The target is a GCN5-related N-acetyltransferase from Micrococcaceae. Its binding site combines aromatic and acidic side chains from a short helix and several strands, bordered by loops. All structures and outcomes described here came from computation, and no binding was measured.

Target sequence: MVVLTLIKLKPDPSGNVIYKPFSESDDFSADWWEDTIYGFEPSQHFYAFFDGQNEVVRVEIELQDALNAGYEQPGHPGPYAVIHFFEVSEDHRRRGLGTDAVQLIADRYGGTPLVAFSAGADEFWGSLGWERYEHTTEPGHSHPMFVSDPE

Starting design, a 69-residue minibinder: MDKEIERILKSPDFDDATFKALQRYVRKKIYELFYNADVDKEALAALRALSKRIYDRYEAYQRELRRRQ

In silico complex, binder last:
């Protein structure tokens, strides 16, 4: 297992509603990570993972009491930690960093199921042993949902 | 842009709860764009601009509260 440094990115304690959690980087998708949050709420969690001085993984999580009702529902009750975005830097892929990052997140959210919607990454989420759930009426339209076993 | 959102942004009853509800709505819509394989980038840009407009309205509301004190 690679030793990653996990940093939770937080706004100034003054309760500022405007927040830009991530810096500009050529190593990550600009469309998402450079977004400004104009209504920050404590249920929104942002993480950066470092291998030494290199930022190698970015994660955005939102705590939710209930999952999208259009999906098959897991047996475990909420709340849930929904991973909205998860990206391993392109230059650092195929090193197991995605698996390592998810394990650190799971440890941090012990007792809370993690949830991900797979955008072309079914094999990755499935390889973690997470349970797959389908959208009940439009499974070909909506990405599958994977849910962890919180132990 | 949604006519109902325009009405709410212009409402004299705009308050903290309205701000939070609108930002949650917009953020939910942004997340929903990424449920589909083909992300509509024009829709994404429009939703991000709307989030900023909602904040600008919230700032105006905050300034008005300070003037009433």
């Amino acid at each position: 297992m690679v030793v990653l440094t996990l940093i939770k990115l937080k706004p100034d304690p003054s309760g500022n509603v405007i927040y830009k959690p991530f810096s500009e980087s050529d190593d990550f998708s600009a469309d998402w990570w450079e977004d400004t949050i104009y209504g920050f709420e404590p249920s929104q969690h942002f993480y950066a993972f470092f291998d030494g001085q290199n930022e190698v993984v970015r994660v955005e999580i939102e705590l939710q009491d209930a999952l999208n009702a259009g999906y098959e529902q897991p047996g475990h009750p909420g709340p849930y930690a929904v991973i909205h975005f998860f990206e391993v830097s392109e230059d650092h892929r195929r090193r197991g960093l995605g698996t390592d990052a998810v394990q650190l997140i799971a440890d941090r959210y012990g007792g809370t199921p993690l949830v991900a919607f797979s955008a072309g990454a079914d094999e990755f989420w499935g390889s973690l042993g997470w349970e797959r759930y389908e959208h009940t009426t439009e499974p070909g339209h909506s990405h599958p949902m994977f849910v962890s076993d919180p132990e | 842009m949604d006519k109902e959102i325009e009405r709410i942004l212009k409402s004299p009853d705009f308050d903290d709860a309205t701000f939070k509800a609108l930002q949650r709505y917009v953020r939910k819509k942004i997340y929903e764009l990424f449920y589909n394989a083909d992300v509509d980038k024009e829709a994404l840009a429009a939703l991000r601009a709307l989030s900023k407009r909602i904040y600008d309205r919230y700032e105006a509301y905050q300034r008005e509260l300070r003037r009433r004190q």

In the starting model, binder helix 2 placed I30, Y31 and F34 against an aromatic patch formed by target W32, H84 and F85, while binder Y35 reached target F117. Binder Q23, K52 and Y55 surrounded target Y38. Binder R24, R27, K41 and R48 formed salt bridges with target E41, E60, D31 and D35, respectively. Each mutant was made from the best design so far, called the parent, and compared with it. Substitutions always refer to the binder.

The mutant Q23L/Y35F/Y55M ranked far worse than the parent. Binder Q23 and Y55 had both rested on target Y38, with Y55 also covering target V17 and I18, and binder Y35 had lain against target F117. The substitutions removed an amide, a hydroxyl and an aromatic ring. No reliable complex was predicted, and the damage could not be assigned to any one change.

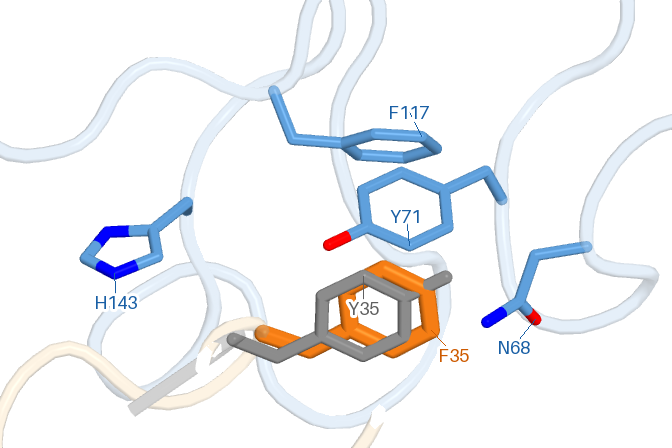
Y35F is shown near target N68, Y71, F117 and H143, with the old side chain gray, the new one orange and target residues blue. In every panel, a dashed line is a polar contact in that particular model; the description keeps to bonds found in a majority of the models.

With R48E, predicted binding was much weaker. In helix 3, the arginine had donated a hydrogen bond to the backbone of target D31 and paired with target D35. Glutamate can do neither, and the mutant had no dependable pose. Placing a negative charge beside these aspartates probably replaced attraction with repulsion.

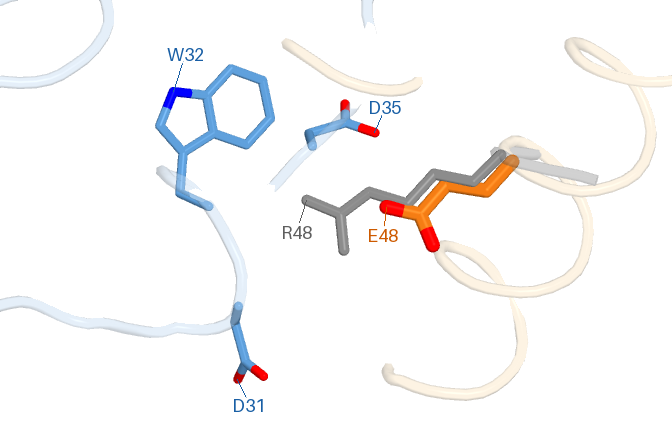
R48E is overlaid on the earlier design's pose beside target D31, W32 and D35.

Q23R/F34M also ranked far worse. Binder Q23 had touched target Y38, and binder F34 had fitted against target W32 and F85. Methionine is hydrophobic but lacks a flat, rigid face to offer those rings. This may have mattered, although the arginine arrived with it and the complex was too uncertain to inspect.

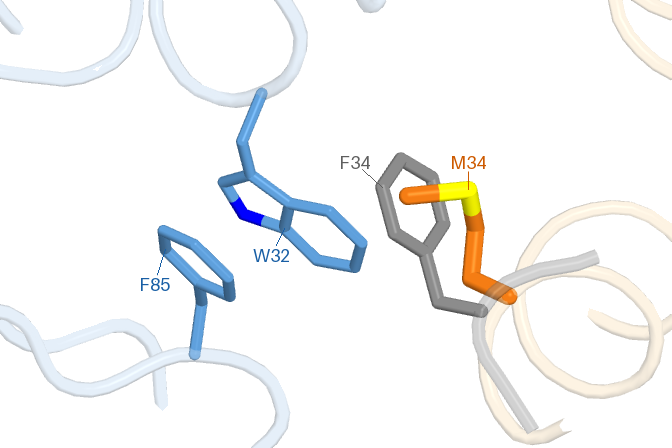
F34M is shown with target W32 and F85.

I30V/L44F weakened predicted binding. The smaller valine still reached target W32, and the phenylalanine pressed against target D31, which the leucine had only grazed. However, binder K41 lost its salt bridge to that aspartate, and binder F34 left target F85. A ring beside a carboxylate was probably poor compensation, even with added contacts around target V17 and I18.

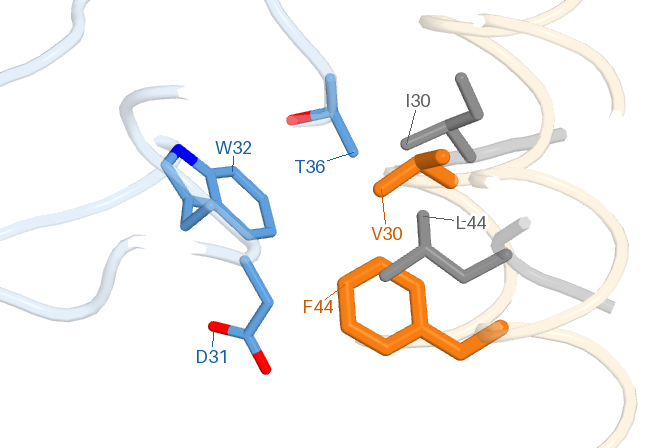
I30V and L44F are shown with target D31, W32 and T36.

Y35R ranked better and became the parent. Like the tyrosine, the arginine lay against target F117 and was hydrogen-bonded to the target at H143, here backbone to backbone. Its flat, cationic tip can suit an aromatic neighbor, and positive charge may suit this acidic target, but the contacts changed too little to establish the reason.

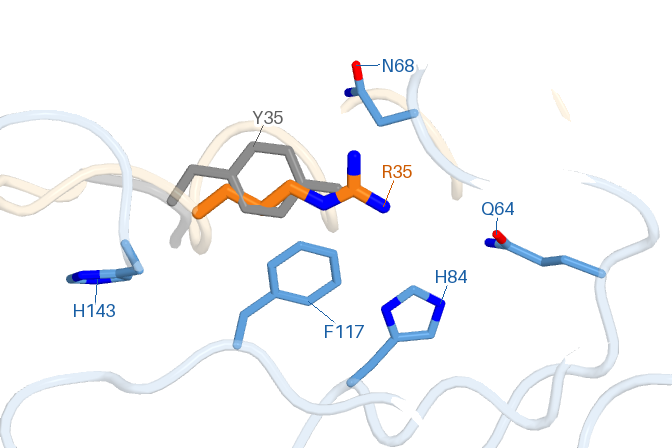
Y35R is shown among target Q64, N68, H84, F117 and H143.

Predicted binding was weaker for R27L. In this parent, the helix 2 arginine formed salt bridges with target D35 and E60, whereas leucine leaned on target Y38. Binder K41 also lost target D31, and binder R24 switched from target E41 to E62. Hydrophobic contact apparently could not replace a positive charge between acidic groups.

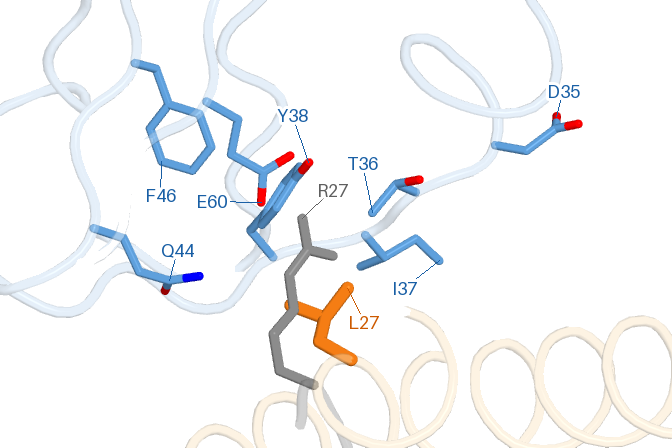
R27L is shown with target D35, Y38, E60 and their neighbors.

The combination R27L/N36S/K52Y likewise ranked worse. Leucine again exchanged the salt bridges for contact with target Y38. In the binder's loop, serine kept the backbone hydrogen bond to target H143 but lost the asparagine's bond to target S142. The new tyrosine only brushed target D35, and binder positions 23, 52 and 55 all lost their contact with target Y38.

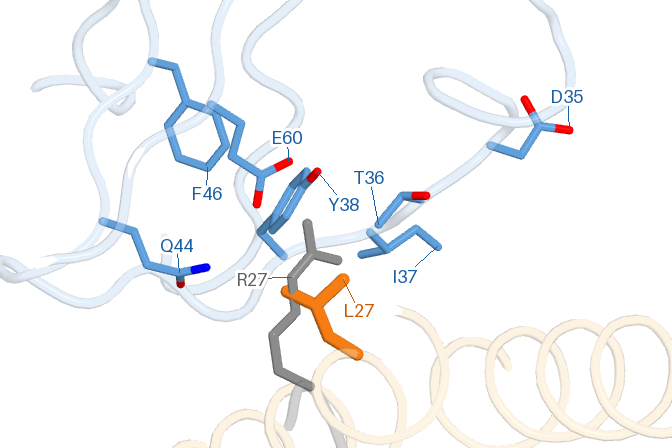
R27L is shown near target D35, Y38, Q44 and E60.

Y31I/K41R/S51W gave weaker predicted binding. Binder Y31 had hydrogen-bonded to target E60 while lying against target H84 and F85. Isoleucine touched target W32 and H84 but had no hydroxyl for the glutamate. Arginine preserved the salt bridge to target D31, and tryptophan reached target I37 as binder K52 left target Y38. Losing the tyrosine's combined polar and aromatic fit was a plausible cause, though it was not tested alone.

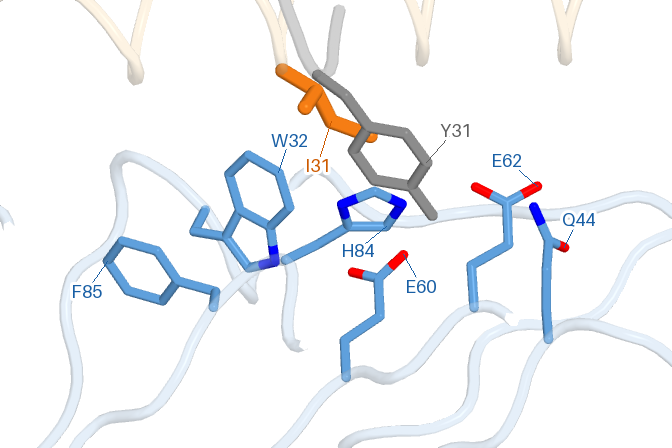
Y31I is shown with target W32, E60, H84, F85 and nearby residues.

K20N/N36W ranked below the parent. Where the lysine had scarcely met target E41, asparagine bonded to the backbone of target F40. Tryptophan spread across target E138, H141 and S142, but gave up the hydrogen bond to S142, and binder K52 lost target Y38. The added contacts did not bring a better result, and neither substitution could be singled out.

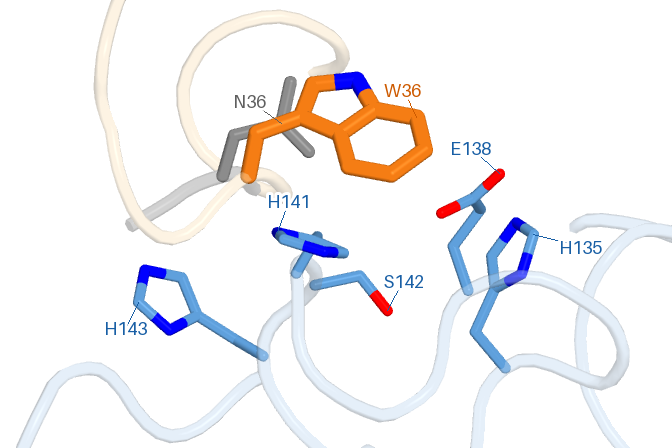
N36W is shown beside target H135, E138, H141, S142 and H143.

For K20E/R35A, predicted binding weakened. Alanine retained the backbone bond to target H143 but was too short to reach target F117. The glutamate remained at the edge of target E41, now with a like charge. Either the lost packing or the removal of positive charge could have contributed.

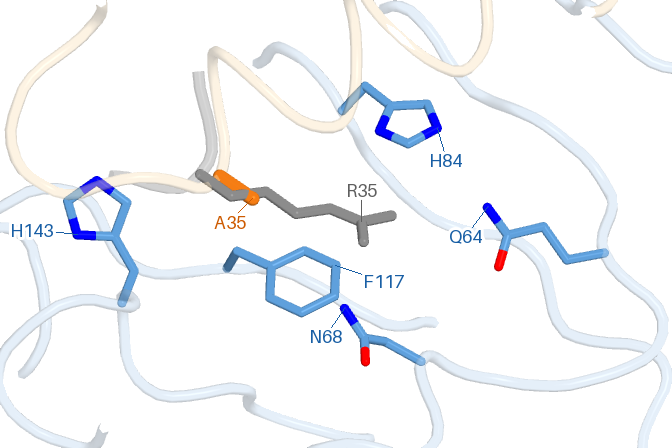
R35A is shown with target Q64, N68, H84, F117 and H143.

F19L/R24Q/R35K ranked worse. Binder F19 had covered target V17 and G39, whereas leucine made only slight contact with V17. Glutamine traded the salt bridge with target E41 for hydrogen bonds to target Q44 and the G39 backbone. Lysine kept the arginine's contacts with target F117 and H143. Salt bridges to target D31 and D35 also vanished, while one to E62 appeared, suggesting a broader rearrangement.

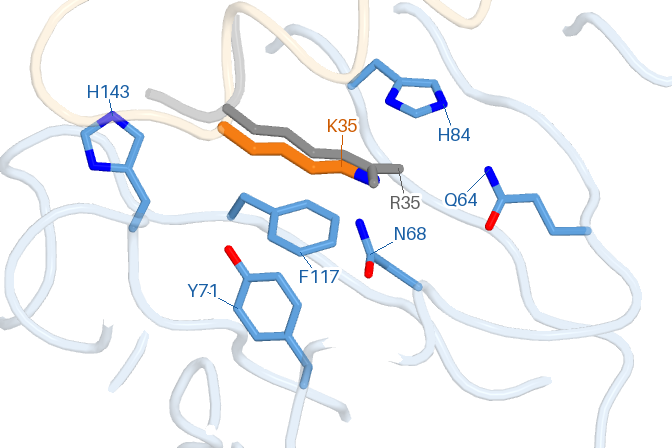
R35K is shown near target N68, Y71, H84, F117 and H143.

Q23R on its own weakened predicted binding. The glutamine had rested on target Y38. Arginine instead reached the backbone of target G39 and formed a salt bridge with target E41. Contact with the tyrosine may therefore have been worth more than another charge pair with a glutamate already engaged by binder R24.

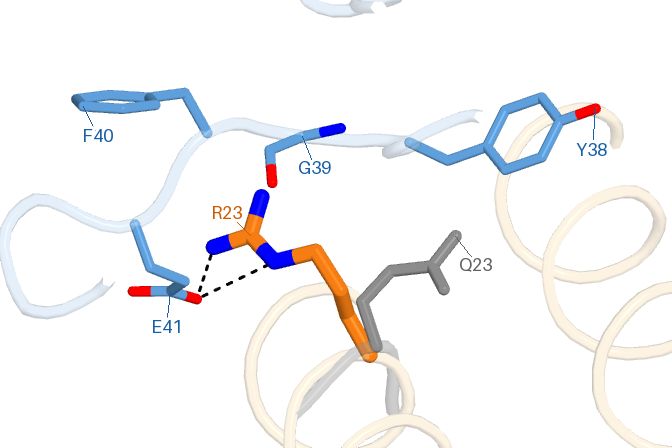
Q23R is shown beside target Y38, G39, F40 and E41.

The ranking of F19V/Y31N/L44I was far worse, and no trustworthy pose emerged. Binder L44 had lacked a consistent partner, but binder F19 had covered target V17 and G39, and binder Y31 had joined target E60, H84 and F85. Replacing both rings with short side chains probably removed too much complementary surface.

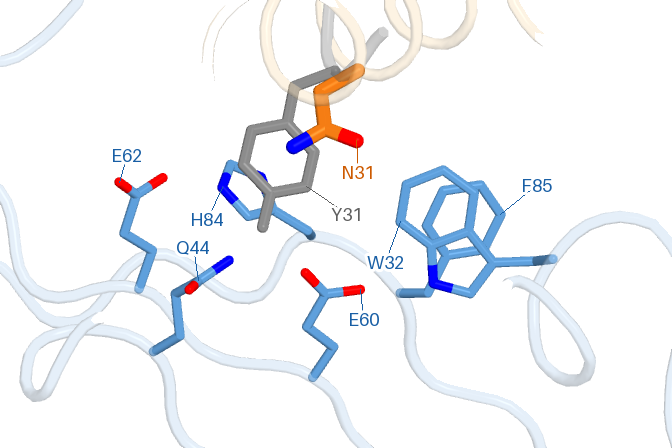
Y31N is shown with target W32, Q44, E60, H84 and F85.

F19K/L44H made predicted binding much weaker. Lysine touched target V17 and I18 but not G39, histidine gained contact with target D31, and binder N36 lost its bond to target S142. A charged group beside hydrophobic residues may have been costly, although these modest contact changes did not account for so large a decline.

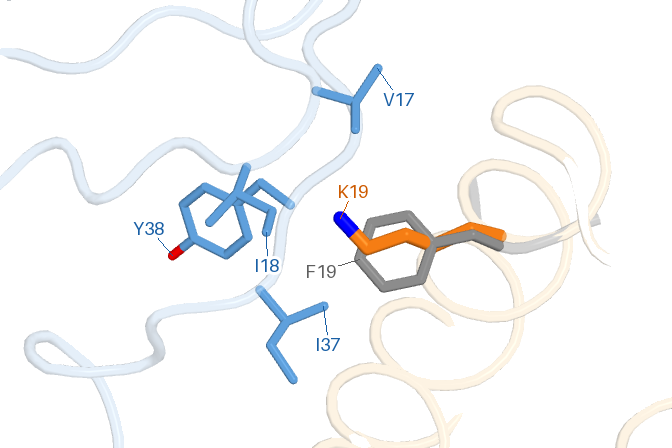
F19K is shown near target V17, I18, I37 and Y38, with the old binder overlaid on the new pose.

F34Y/R35E ranked far below the parent. The tyrosine retained target W32 but lost F85, as did binder Y31. Glutamate kept the contacts with target F117 and H143 and added a hydrogen bond to target N68. A hydroxyl disturbing the aromatic patch and a charge reversal facing an acidic target were both possible explanations.

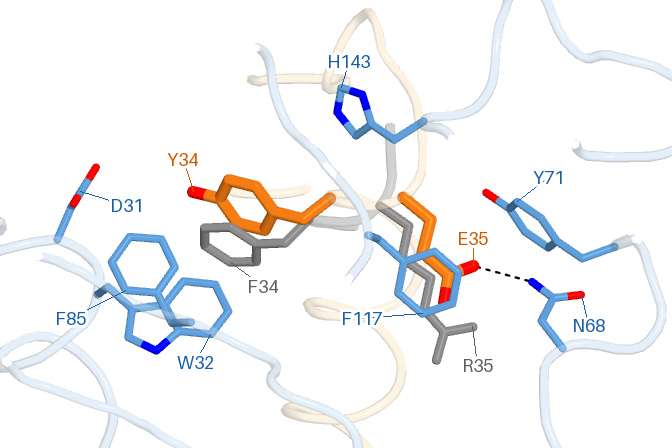
R35E and F34Y are shown with target W32, N68, F85, F117 and H143.

K20R/A37I strengthened predicted binding, and both substitutions were carried forward. Unlike the lysine, arginine formed a salt bridge with target E41 and a hydrogen bond to the backbone of target F40. In the binder's loop, isoleucine kept the alanine's backbone bond to target H141 and added packing against target H141 and H143. Together these gains apparently outweighed the lost bond between binder N36 and target S142.

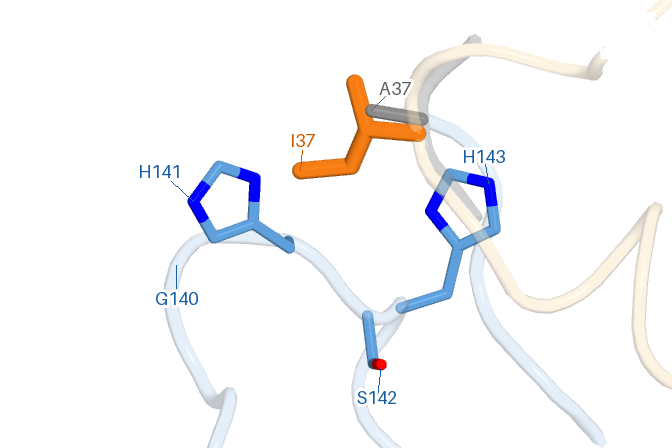
A37I is shown beside target G140, H141, S142 and H143.

S51Q/K52L/Q62K ranked better and replaced the parent. The longer glutamine at position 51 settled against target Y38, which serine had hardly reached. Leucine maintained the neighboring contact with that ring, and binder F19 joined them. Position 62 had no regular partner before or after. A closer enclosure of target Y38 was the likely benefit, though the individual contributions were not separated.

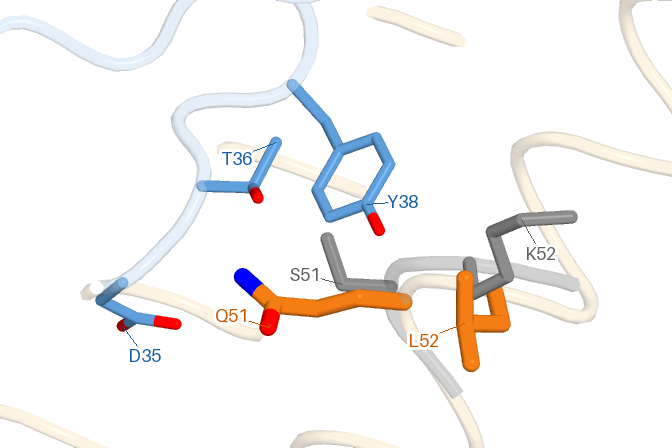
S51Q and K52L are shown with target D35, T36 and Y38.

Predicted binding was far weaker with R20Q/R27I/Y31S, and its placement on the target was uncertain. Binder R20 had paired with target E41, binder R27 with target D35 and E60, and binder Y31 had bonded to target E60 from within the aromatic patch. Removing these charges and the ring together probably left helix 2 poorly anchored.

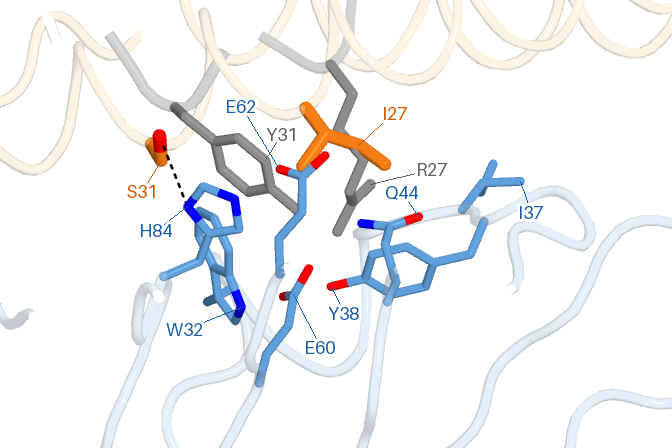
Y31S and R27I are shown near target W32, Y38, E60 and H84.

I37P/L52K ranked worse. Proline has no backbone NH to donate, and it lost the isoleucine's hydrogen bond to target H141, retaining only contact with target H143. The restored lysine made little contact with target Y38, which leucine had covered. Both losses could have contributed.

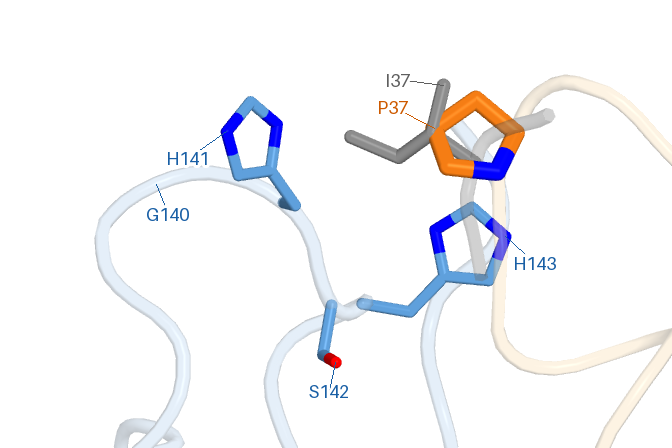
I37P is shown with target G140, H141, S142 and H143.

The best design overall thus carried K20R/Y35R/A37I/S51Q/K52L/Q62K. It ranked far better than the starting design, and its interface was predicted with confidence.

Final sequence: MDKEIERILKSPDFDDATFRALQRYVRKKIYELFRNIDVDKEALAALRALQLRIYDRYEAYKRELRRRQ

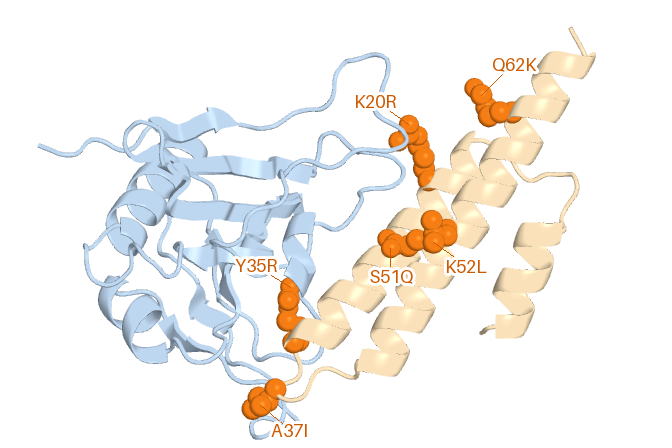
The final complex is shown with the target pale blue, the binder pale orange and side chains that differ from the start as orange spheres.

For this target, the predictions favored positive side chains facing the acidic groups: binder R20 and R24 at target E41, binder R27 between target D35 and E60, and binder K41 and R48 at target D31 and D35. Single substitutions gave the clearest support for arginine at binder positions 27, 35 and 48. Binder R35 lay on target F117 and, in the final model, also hydrogen-bonded to target H84.

The predictions also favored close packing. Binder I30, Y31 and F34 covered the patch around target W32, with the tyrosine also bonding to target E60. Binder F19, Q23, Q51, L52 and Y55 enclosed target Y38, and the two rings extended to target V17. Binder I37 combined a hydrophobic side chain with a backbone available for bonding to target H141.

Changes to avoid, on these predictions, were glutamate at binder position 48, leucine at 27 and arginine at 23. Evidence from combined substitutions argued less firmly against replacing the residues at 19, 31 and 34, introducing glutamate at 20 or 35, placing rings at 44, or putting proline at 37.